Mutations in a minibinder against an ErfK/YbiS/YcfS/YnhG family protein

Target, an ErfK/YbiS/YcfS/YnhG family protein or one domain of it: MYLYKHNKVQSSVPISLGKNPIGTKEKEGDNKTPEGMFWISRKLCSSKYYRSLCISYPRPQDIVKAQAKGLNPGGNITIHAQPKWNADGHKDNYMLSRNWTEGCVAVTNKTMSQLWYAVREGVPVMIR

Starting binder: MTDEEFRALSARVRAALQRGDFRTADRLIRENIDAYLGNGAIIVNPDEDEPPTDEEALRRLRQ

Folding the sequences together gives this model.
Amino acid sequence: MYLYKHNKVQSSVPISLGKNPIGTKEKEGDNKTPEGMFWISRKLCSSKYYRSLCISYPRPQDIVKAQAKGLNPGGNITIHAQPKWNADGHKDNYMLSRNWTEGCVAVTNKTMSQLWYAVREGVPVMIR
Amino acid sequence: MTDEEFRALSARVRAALQRGDFRTADRLIRENIDAYLGNGAIIVNPDEDEPPTDEEALRRLRQ
């Protein structure tokens, strides 16, 4: 994952994705991370993961696509930091070595602290 | 664009989303893409070992 600002790629940071990281999310419970163009819809200071940046999944087209298949698209997809038991980052290498979420993008608490002050609501999020 | 102007734009985007008007939200972001890129964008690229070039990053964001 990287931040694009001032017409430049600023930095690259390691991330974790959903447990089933191949392909775009189609339904609740598939453990896939959504793919496409999203944006930051909310910033949550009070979260089980230190801080969370909510993204715009499901978009209306995601809802329509899921409905066409009789599926629930799911929701509550965020870029979020670490759980409380890793608040000091002592397990960051372990957590970054695997995709462990239900579809969210997980970063270190250090990375989240940088993102929190670098991005606002409405900032685009491209998930390939 | 000033911080106040960007906040007003973001409020318009959020309002469009709340009423389910994705086309308006997408249009507002795309029409003001340079203001968003000036305030930052996030690119998630799990299959790539190296970041893209600045030009490639811009190309992806504008699709």

The target site comprises strands spanning Met1 to Lys5, Met37 to Ser41 and Gly122 to Ile127, with nearby loops and a helical turn at Pro60 and Gln61. The 63-residue starting binder, the first parent sequence, cannot be placed on the target with confidence. All structures and effects on binding are computational judgments from predicted complexes, not measurements.

Design 1. F22W/I42Y changes the binder's second helix and its strand, where neither Phe22 nor Ile42 has assignable contacts. Introducing the pair lowers predicted affinity for the target. The complex remains uncertain, so contacts offer no explanation, and the parent sequence is retained.

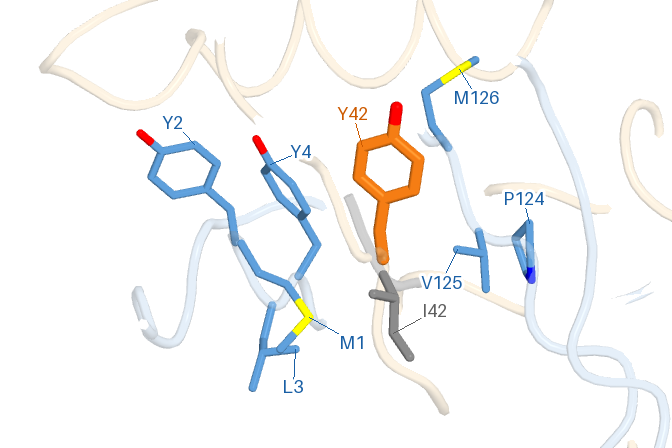
I42Y near target Met1 to Tyr4 and Pro124 to Met126, with the old side chain gray, the new one orange and target residues blue. Each close-up shows one of several predicted models, with close polar atoms joined by dashes; only those that persist from model to model count as bonds in the text.

Design 2. L61F replaces a leucine in the third helix, likewise without known partners. In this variant, predicted recognition of the target improves over the parent sequence. The binder now has a defined position, with Phe61 against target Tyr4, Met37, Pro124 and Met126. A broad aromatic ring probably covers this hydrophobic patch better than leucine does. L61F is carried forward.

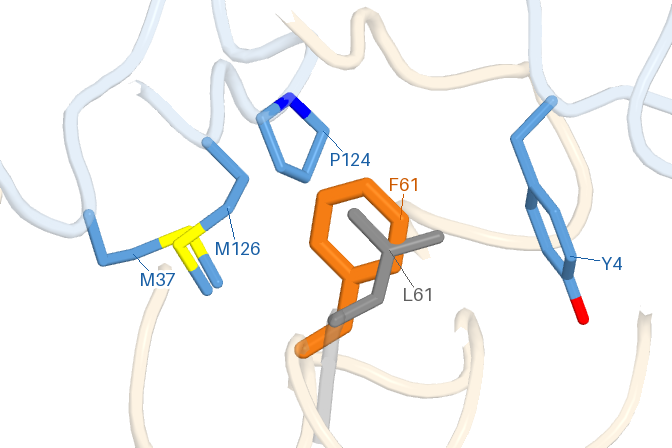
L61F with target Tyr4, Met37, Pro124 and Met126.

Design 3. D26R/P51I alters Asp26 of the second helix, which grazes target Trp39, and the loop residue Pro51, which rests on target Tyr2. The resulting binder is predicted to be far looser than the parent sequence and can no longer be placed reliably. The charge reversal, the loss of proline's rigidity or both could be responsible. Neither mutation is kept.

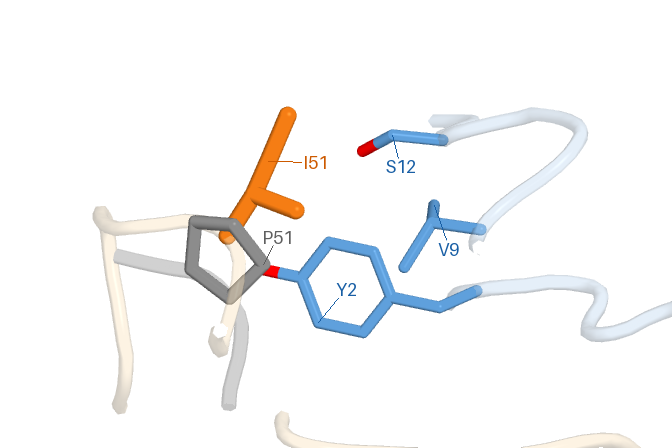
P51I with target Tyr2, Val9 and Ser12.

Design 4. D26E/R60W changes Asp26 and, in the third helix, Arg60, which only brushes target Met37 and Met126. Together the mutations greatly help predicted binding. Glu26 lies against target Trp39, and Trp60 against target Met126 and Arg128, although binder Asp47 loses its salt bridge to Arg128. Glutamate's extra reach and tryptophan's large ring plausibly turn marginal contacts into substantial ones, but their shares cannot be separated. Both enter the parent sequence.

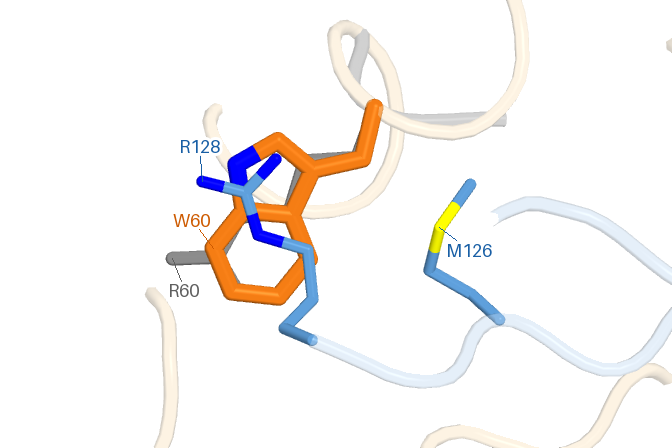
R60W with target Met126 and Arg128.

Design 5. V44W/P51G replaces Pro51, on target Tyr2, and the strand residue Val44, which touches target Met1 and Ile127 and forms backbone hydrogen bonds with target Met126 and Arg128. Introducing these mutations lowers predicted affinity. Trp44 keeps the backbone bonds but leaves Met1, reaching target Thr33, Ile79 and Val105, while Gly51 trades side-chain packing for a backbone hydrogen bond to Tyr2. Bulk in the strand or flexibility in the loop may be the cost. The pair is discarded.

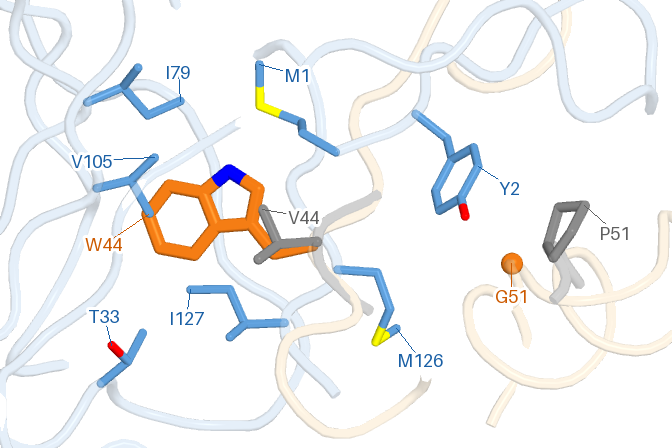
V44W/P51G with target residues including Met1, Tyr2, Ile79 and Ile127.

Design 6. S10A changes a first-helix serine that has no persistent target contact. Predicted recognition by this variant is about equal to that of the parent sequence. Ala10 also stays clear of the target, which probably explains the tolerance despite some shifted contacts elsewhere. Ser10 is retained.

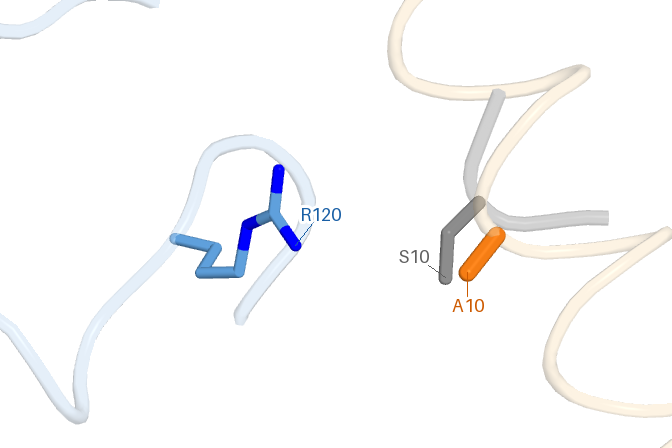
S10A with target Arg120.

Design 7. P52A replaces a loop proline that leans on target Tyr2. The resulting binder is expected to be about as tight as the parent sequence. Ala52 makes no lasting contact, but binder Glu50 gains a hydrogen bond to Tyr2 and binder Asp54 settles against target Tyr4 and Val9, perhaps compensating. The mutation is not adopted.

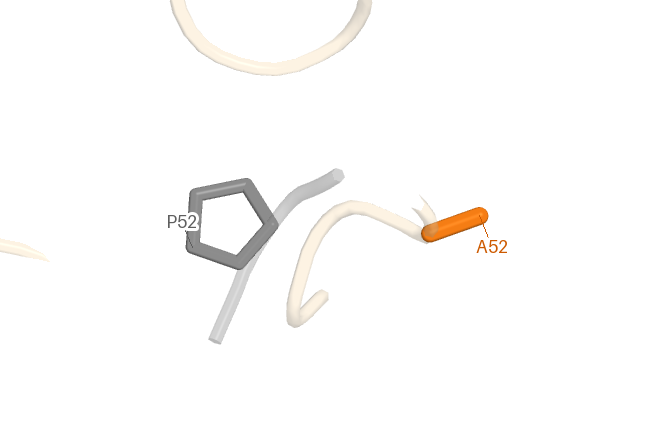
P52A, with the old binder superimposed on the new pose and no target residue near enough to draw.

Design 8. E26V replaces the glutamate lying against target Trp39. This mutation hurts predicted binding. Val26 still touches Trp39, but binder Phe22, Arg23 and Arg30 lose contacts with target Ser41, Pro60 and Met37, respectively. A short, β-branched residue is less suited to a helix and may seat this one less well. Glu26 stays.

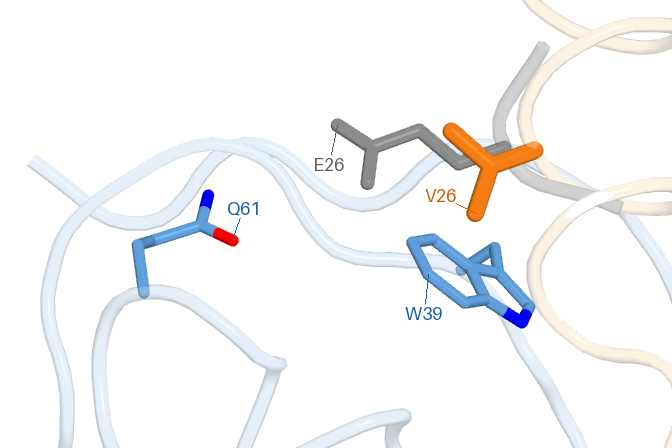
E26V with target Trp39 and Gln61.

Design 9. Y36L/F61L removes two aromatic rings: second-helix Tyr36, against target Gly122 and Pro124, and Phe61, against target Tyr4, Pro124 and Met126. Introducing both leucines sharply lowers predicted affinity. Leu36 keeps only Pro124, and Leu61 touches Tyr4 and target Met37 but loses Pro124 and Met126. Poorer coverage of the hydrophobic patch is a likely cause, though this design cannot apportion it. The parent sequence stands.

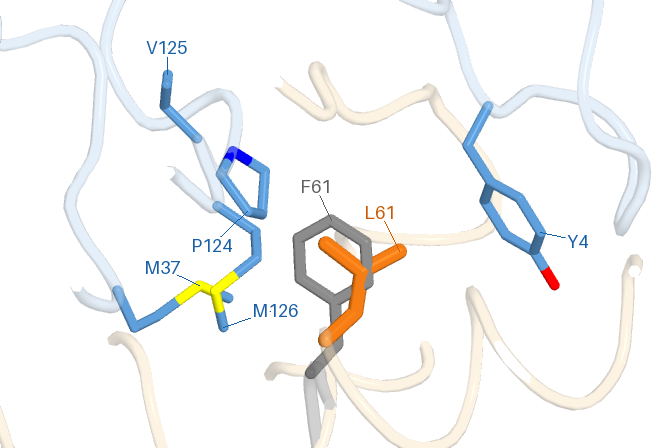
F61L with target Tyr4, Met37, Pro124, Val125 and Met126.

Design 10. A41G/L58I changes the strand residue Ala41, which touches target Pro124 and pairs through its backbone with target Tyr4, and third-helix Leu58, which skims Tyr4. Predicted recognition is poorer in this variant than in the parent sequence. Gly41 keeps the pairing but loses Pro124, Ile58 remains marginal, and binder Ile43 and Asp54 lose contacts with Tyr4. Glycine may loosen the strand, although an effect of isoleucine on the helix is not excluded. Both are dropped.

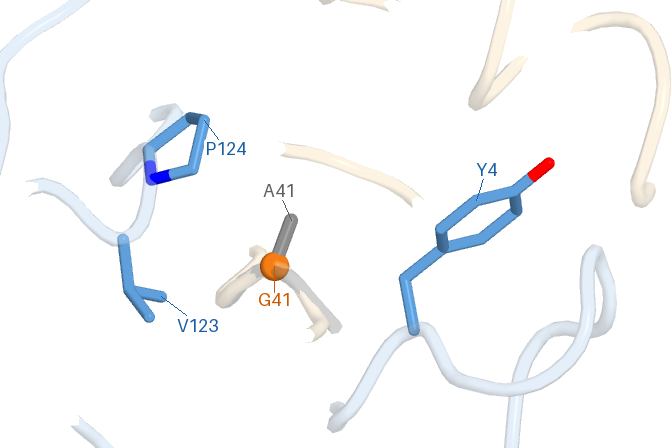
A41G with target Tyr4, Val123 and Pro124.

Design 11. L17S replaces a first-helix leucine in contact with target Trp39, Ser41 and Glu121. The resulting binder is predicted to be tighter than the parent sequence. Ser17 forms a hydrogen bond with Trp39, binder Gln18 gains one with Glu121, and binder Phe22 now meets Trp39 and target Pro60. A small polar side chain seems to suit this partly polar spot while leaving its neighbors room to engage. L17S is carried forward.

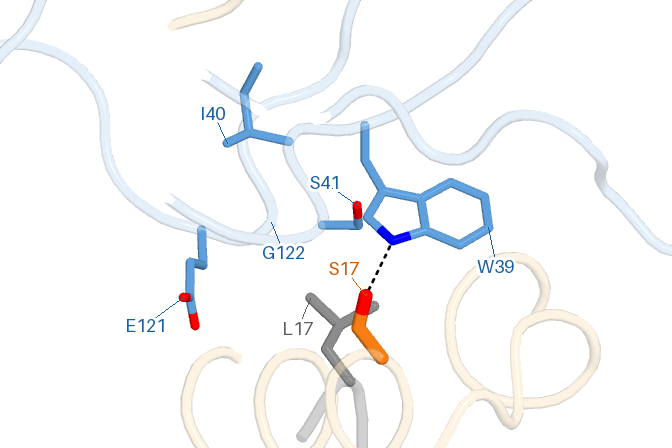
L17S with target Trp39, Ile40, Ser41, Glu121 and Gly122.

Design 12. R23Y/W60G alters second-helix Arg23, which rests on target Pro60, and Trp60, which covers target Met126 and Arg128. The combination severely hurts predicted binding. Both new residues retain only faint contact with those partners. Losing the indole ring, with a helix-weakening glycine in its place, is a plausible cause, but Tyr23 may contribute. Neither is kept.

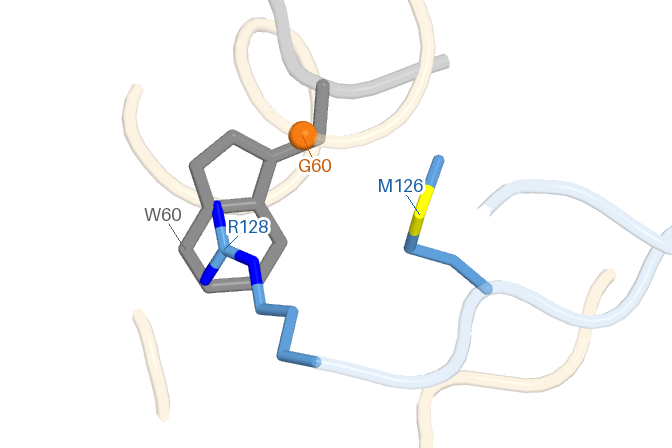
W60G with target Met126 and Arg128.

Design 13. A25M lengthens a second-helix alanine that sits against target Trp39. Introducing it lowers predicted affinity. Met25 contacts target Ser41 instead, and binder Phe22 leaves Trp39. The hydrogen bonds from binder Ser17 to Trp39 and binder Gln18 to target Glu121 disappear, with Ser17 turning to the Ser41 backbone. The larger side chain probably crowds this cluster, and Ala25 is retained.

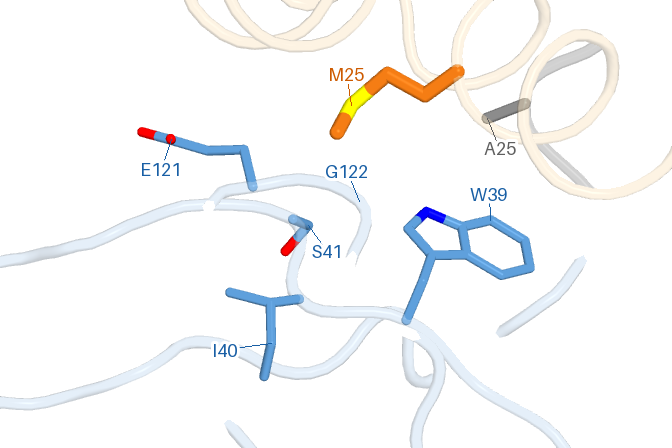
A25M with target Trp39, Ile40, Ser41, Glu121 and Gly122.

Design 14. S10A is applied to the current parent sequence, in which Ser10 still lacks a stable target partner. Predicted recognition is essentially equal to that of the parent. Ala10 adds no contact and none changes elsewhere, consistent with a position outside the interface. Ser10 remains.

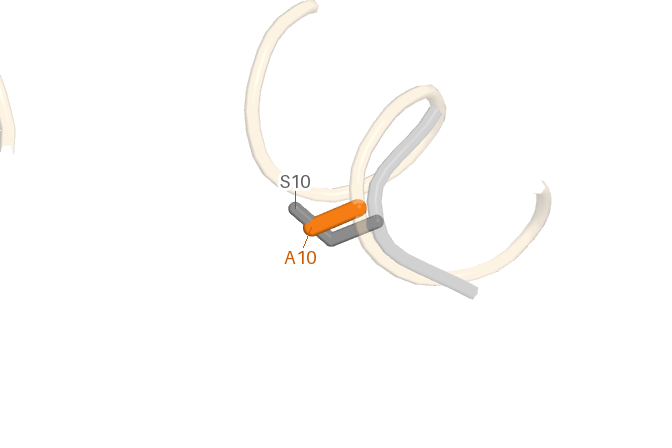
S10A, with no target residue near enough to draw.

Design 15. A25L puts a branched side chain in place of the alanine against target Trp39. The resulting binder is predicted to be much looser than the parent sequence. Leu25 still touches Trp39, yet the same hydrogen bonds from binder Ser17 and Gln18 are lost as with methionine, and binder Phe22 leaves target Ser56. Both results suggest that this position has room only for a small residue. The mutation is rejected.

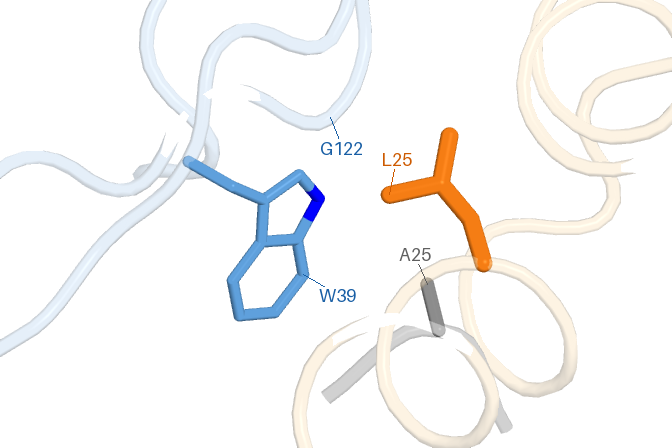
A25L with target Trp39 and Gly122.

Design 16. G40A adds a methyl group to the loop glycine before the binder's strand, which lightly touches target Tyr4, Lys5, Val123 and Pro124. This hurts predicted binding. Ala40 makes firmer contact with Lys5 and Val123, but binder Ala41 loses Pro124, binder Ile42 loses Val123 and binder Asp54 loses its backbone hydrogen bond to Tyr4. The methyl may nudge the strand out of its seat. Gly40 is kept.

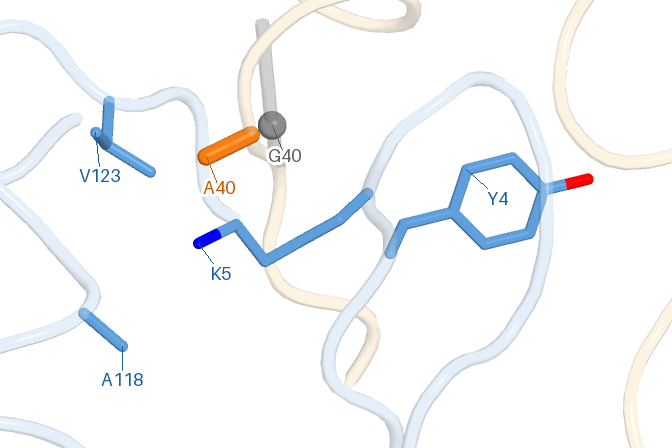
G40A with target Tyr4, Lys5, Ala118 and Val123.

Design 17. F61L, alone this time, replaces the ring lying across target Met37, Pro124 and Met126. Introducing it greatly lowers predicted affinity. Leu61 only grazes the methionines and loses Pro124, and binder Trp60 also loses Met126. In agreement with design 2, the phenyl ring appears to fill this patch, and it may also support the adjacent tryptophan. Phe61 is retained.

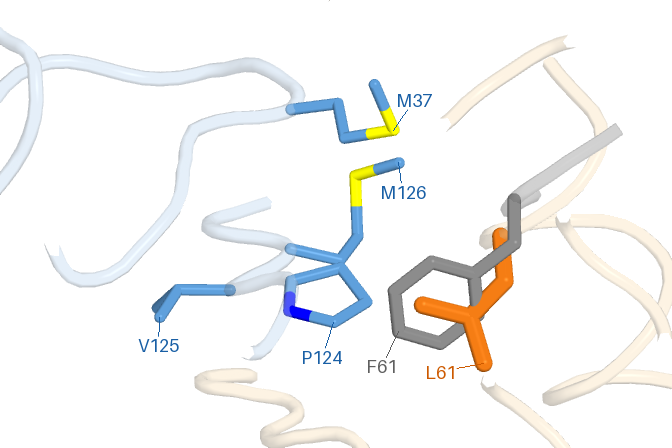
F61L with target Met37, Pro124, Val125 and Met126.

Design 18. L37M/D54V changes Leu37, which touches target Tyr4 from the end of the second helix, and third-helix Asp54, which lies against target Lys8 and forms hydrogen bonds with target Tyr4 and Val9. Predicted recognition improves over the parent sequence. Binder Met37 keeps the Tyr4 contact and adds a backbone hydrogen bond with target Asn7, while Val54 gives up the aspartate's bonds and nestles against Tyr4 and Asn7. More nonpolar surroundings may suit the tyrosine ring, though neither mutation is isolated. Both are carried forward.

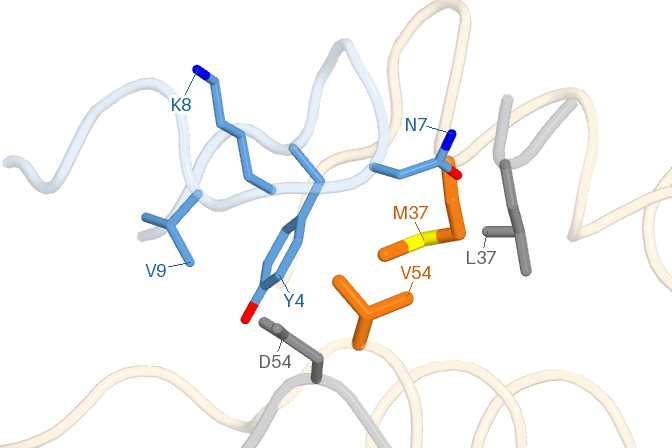
L37M/D54V with target Tyr4, Asn7, Lys8 and Val9.

Design 19. R23E/A41W reverses the charge of Arg23, on target Pro60, and enlarges Ala41, whose backbone pairs with target Tyr4. The resulting binder is predicted to be far looser than the parent sequence. Glu23 hardly reaches Pro60. Trp41 keeps the pairing and presses against Tyr4 and target Pro124, but binder Met37 and Gly38 lose backbone bonds to target Asn7 and His6, and binder Val54 leaves Tyr4. The indole may wedge this region apart, although the charge reversal could also matter. The pair is discarded.

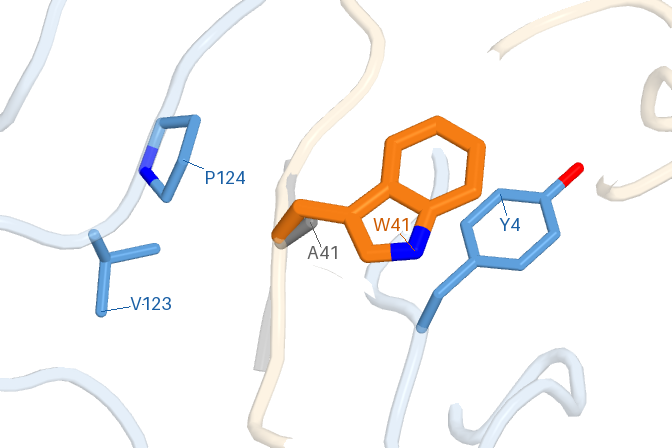
A41W with target Tyr4, Val123 and Pro124.

The best binder overall is design 18, which carries L17S/D26E/L37M/D54V/R60W/L61F. It has a confidently modelled interface and is predicted to bind far better than the starting sequence.

Final binder: MTDEEFRALSARVRAASQRGDFRTAERLIRENIDAYMGNGAIIVNPDEDEPPTVEEALRWFRQ

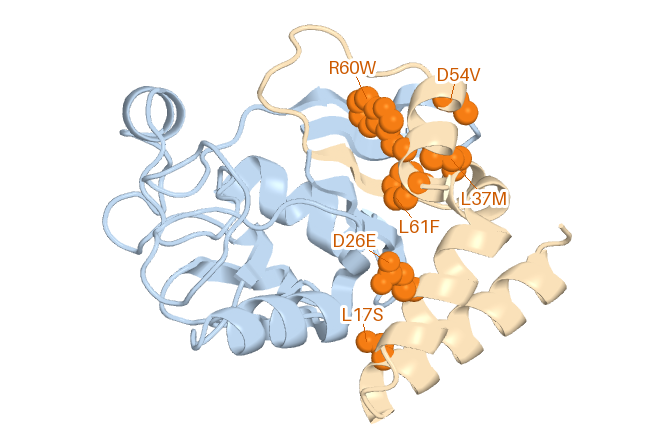
The final complex, with the target pale blue, the binder pale orange and side chains that differ from the start as orange spheres.

The predictions favor a binder whose strand, Ala41 to Val44, pairs through its backbone with target Tyr2 and Tyr4 on one side and target Pro124, Met126 and Arg128 on the other. Medium-sized aliphatic residues at binder positions 42 and 44 accompany this pairing, with a small Gly40 and Ala41 leading into it. Over the target's Met37, Pro124, Met126 and Arg128, the models prefer aromatic rings: phenylalanine at binder position 61, the best-supported choice, and tryptophan at 60, whose evidence comes from paired mutations. Around target Trp39 they favor a small polar serine at binder position 17, alanine at 25 and the longer glutamate at 26, leaving room for binder Gln18 and Phe22. Binder Met37 and Val54 are favored jointly beside target Tyr4.

The predictions argue against added bulk at binder positions 25 and 40, valine at 26 and leucine at 61. Large aromatics in the strand and replacements of binder Arg23 or Pro51 also fare poorly, though they appear only alongside other mutations. Binder positions 10 and 52 tolerate alanine. A new contact at the mutated residue is not enough in these models when it displaces the contacts of its neighbors.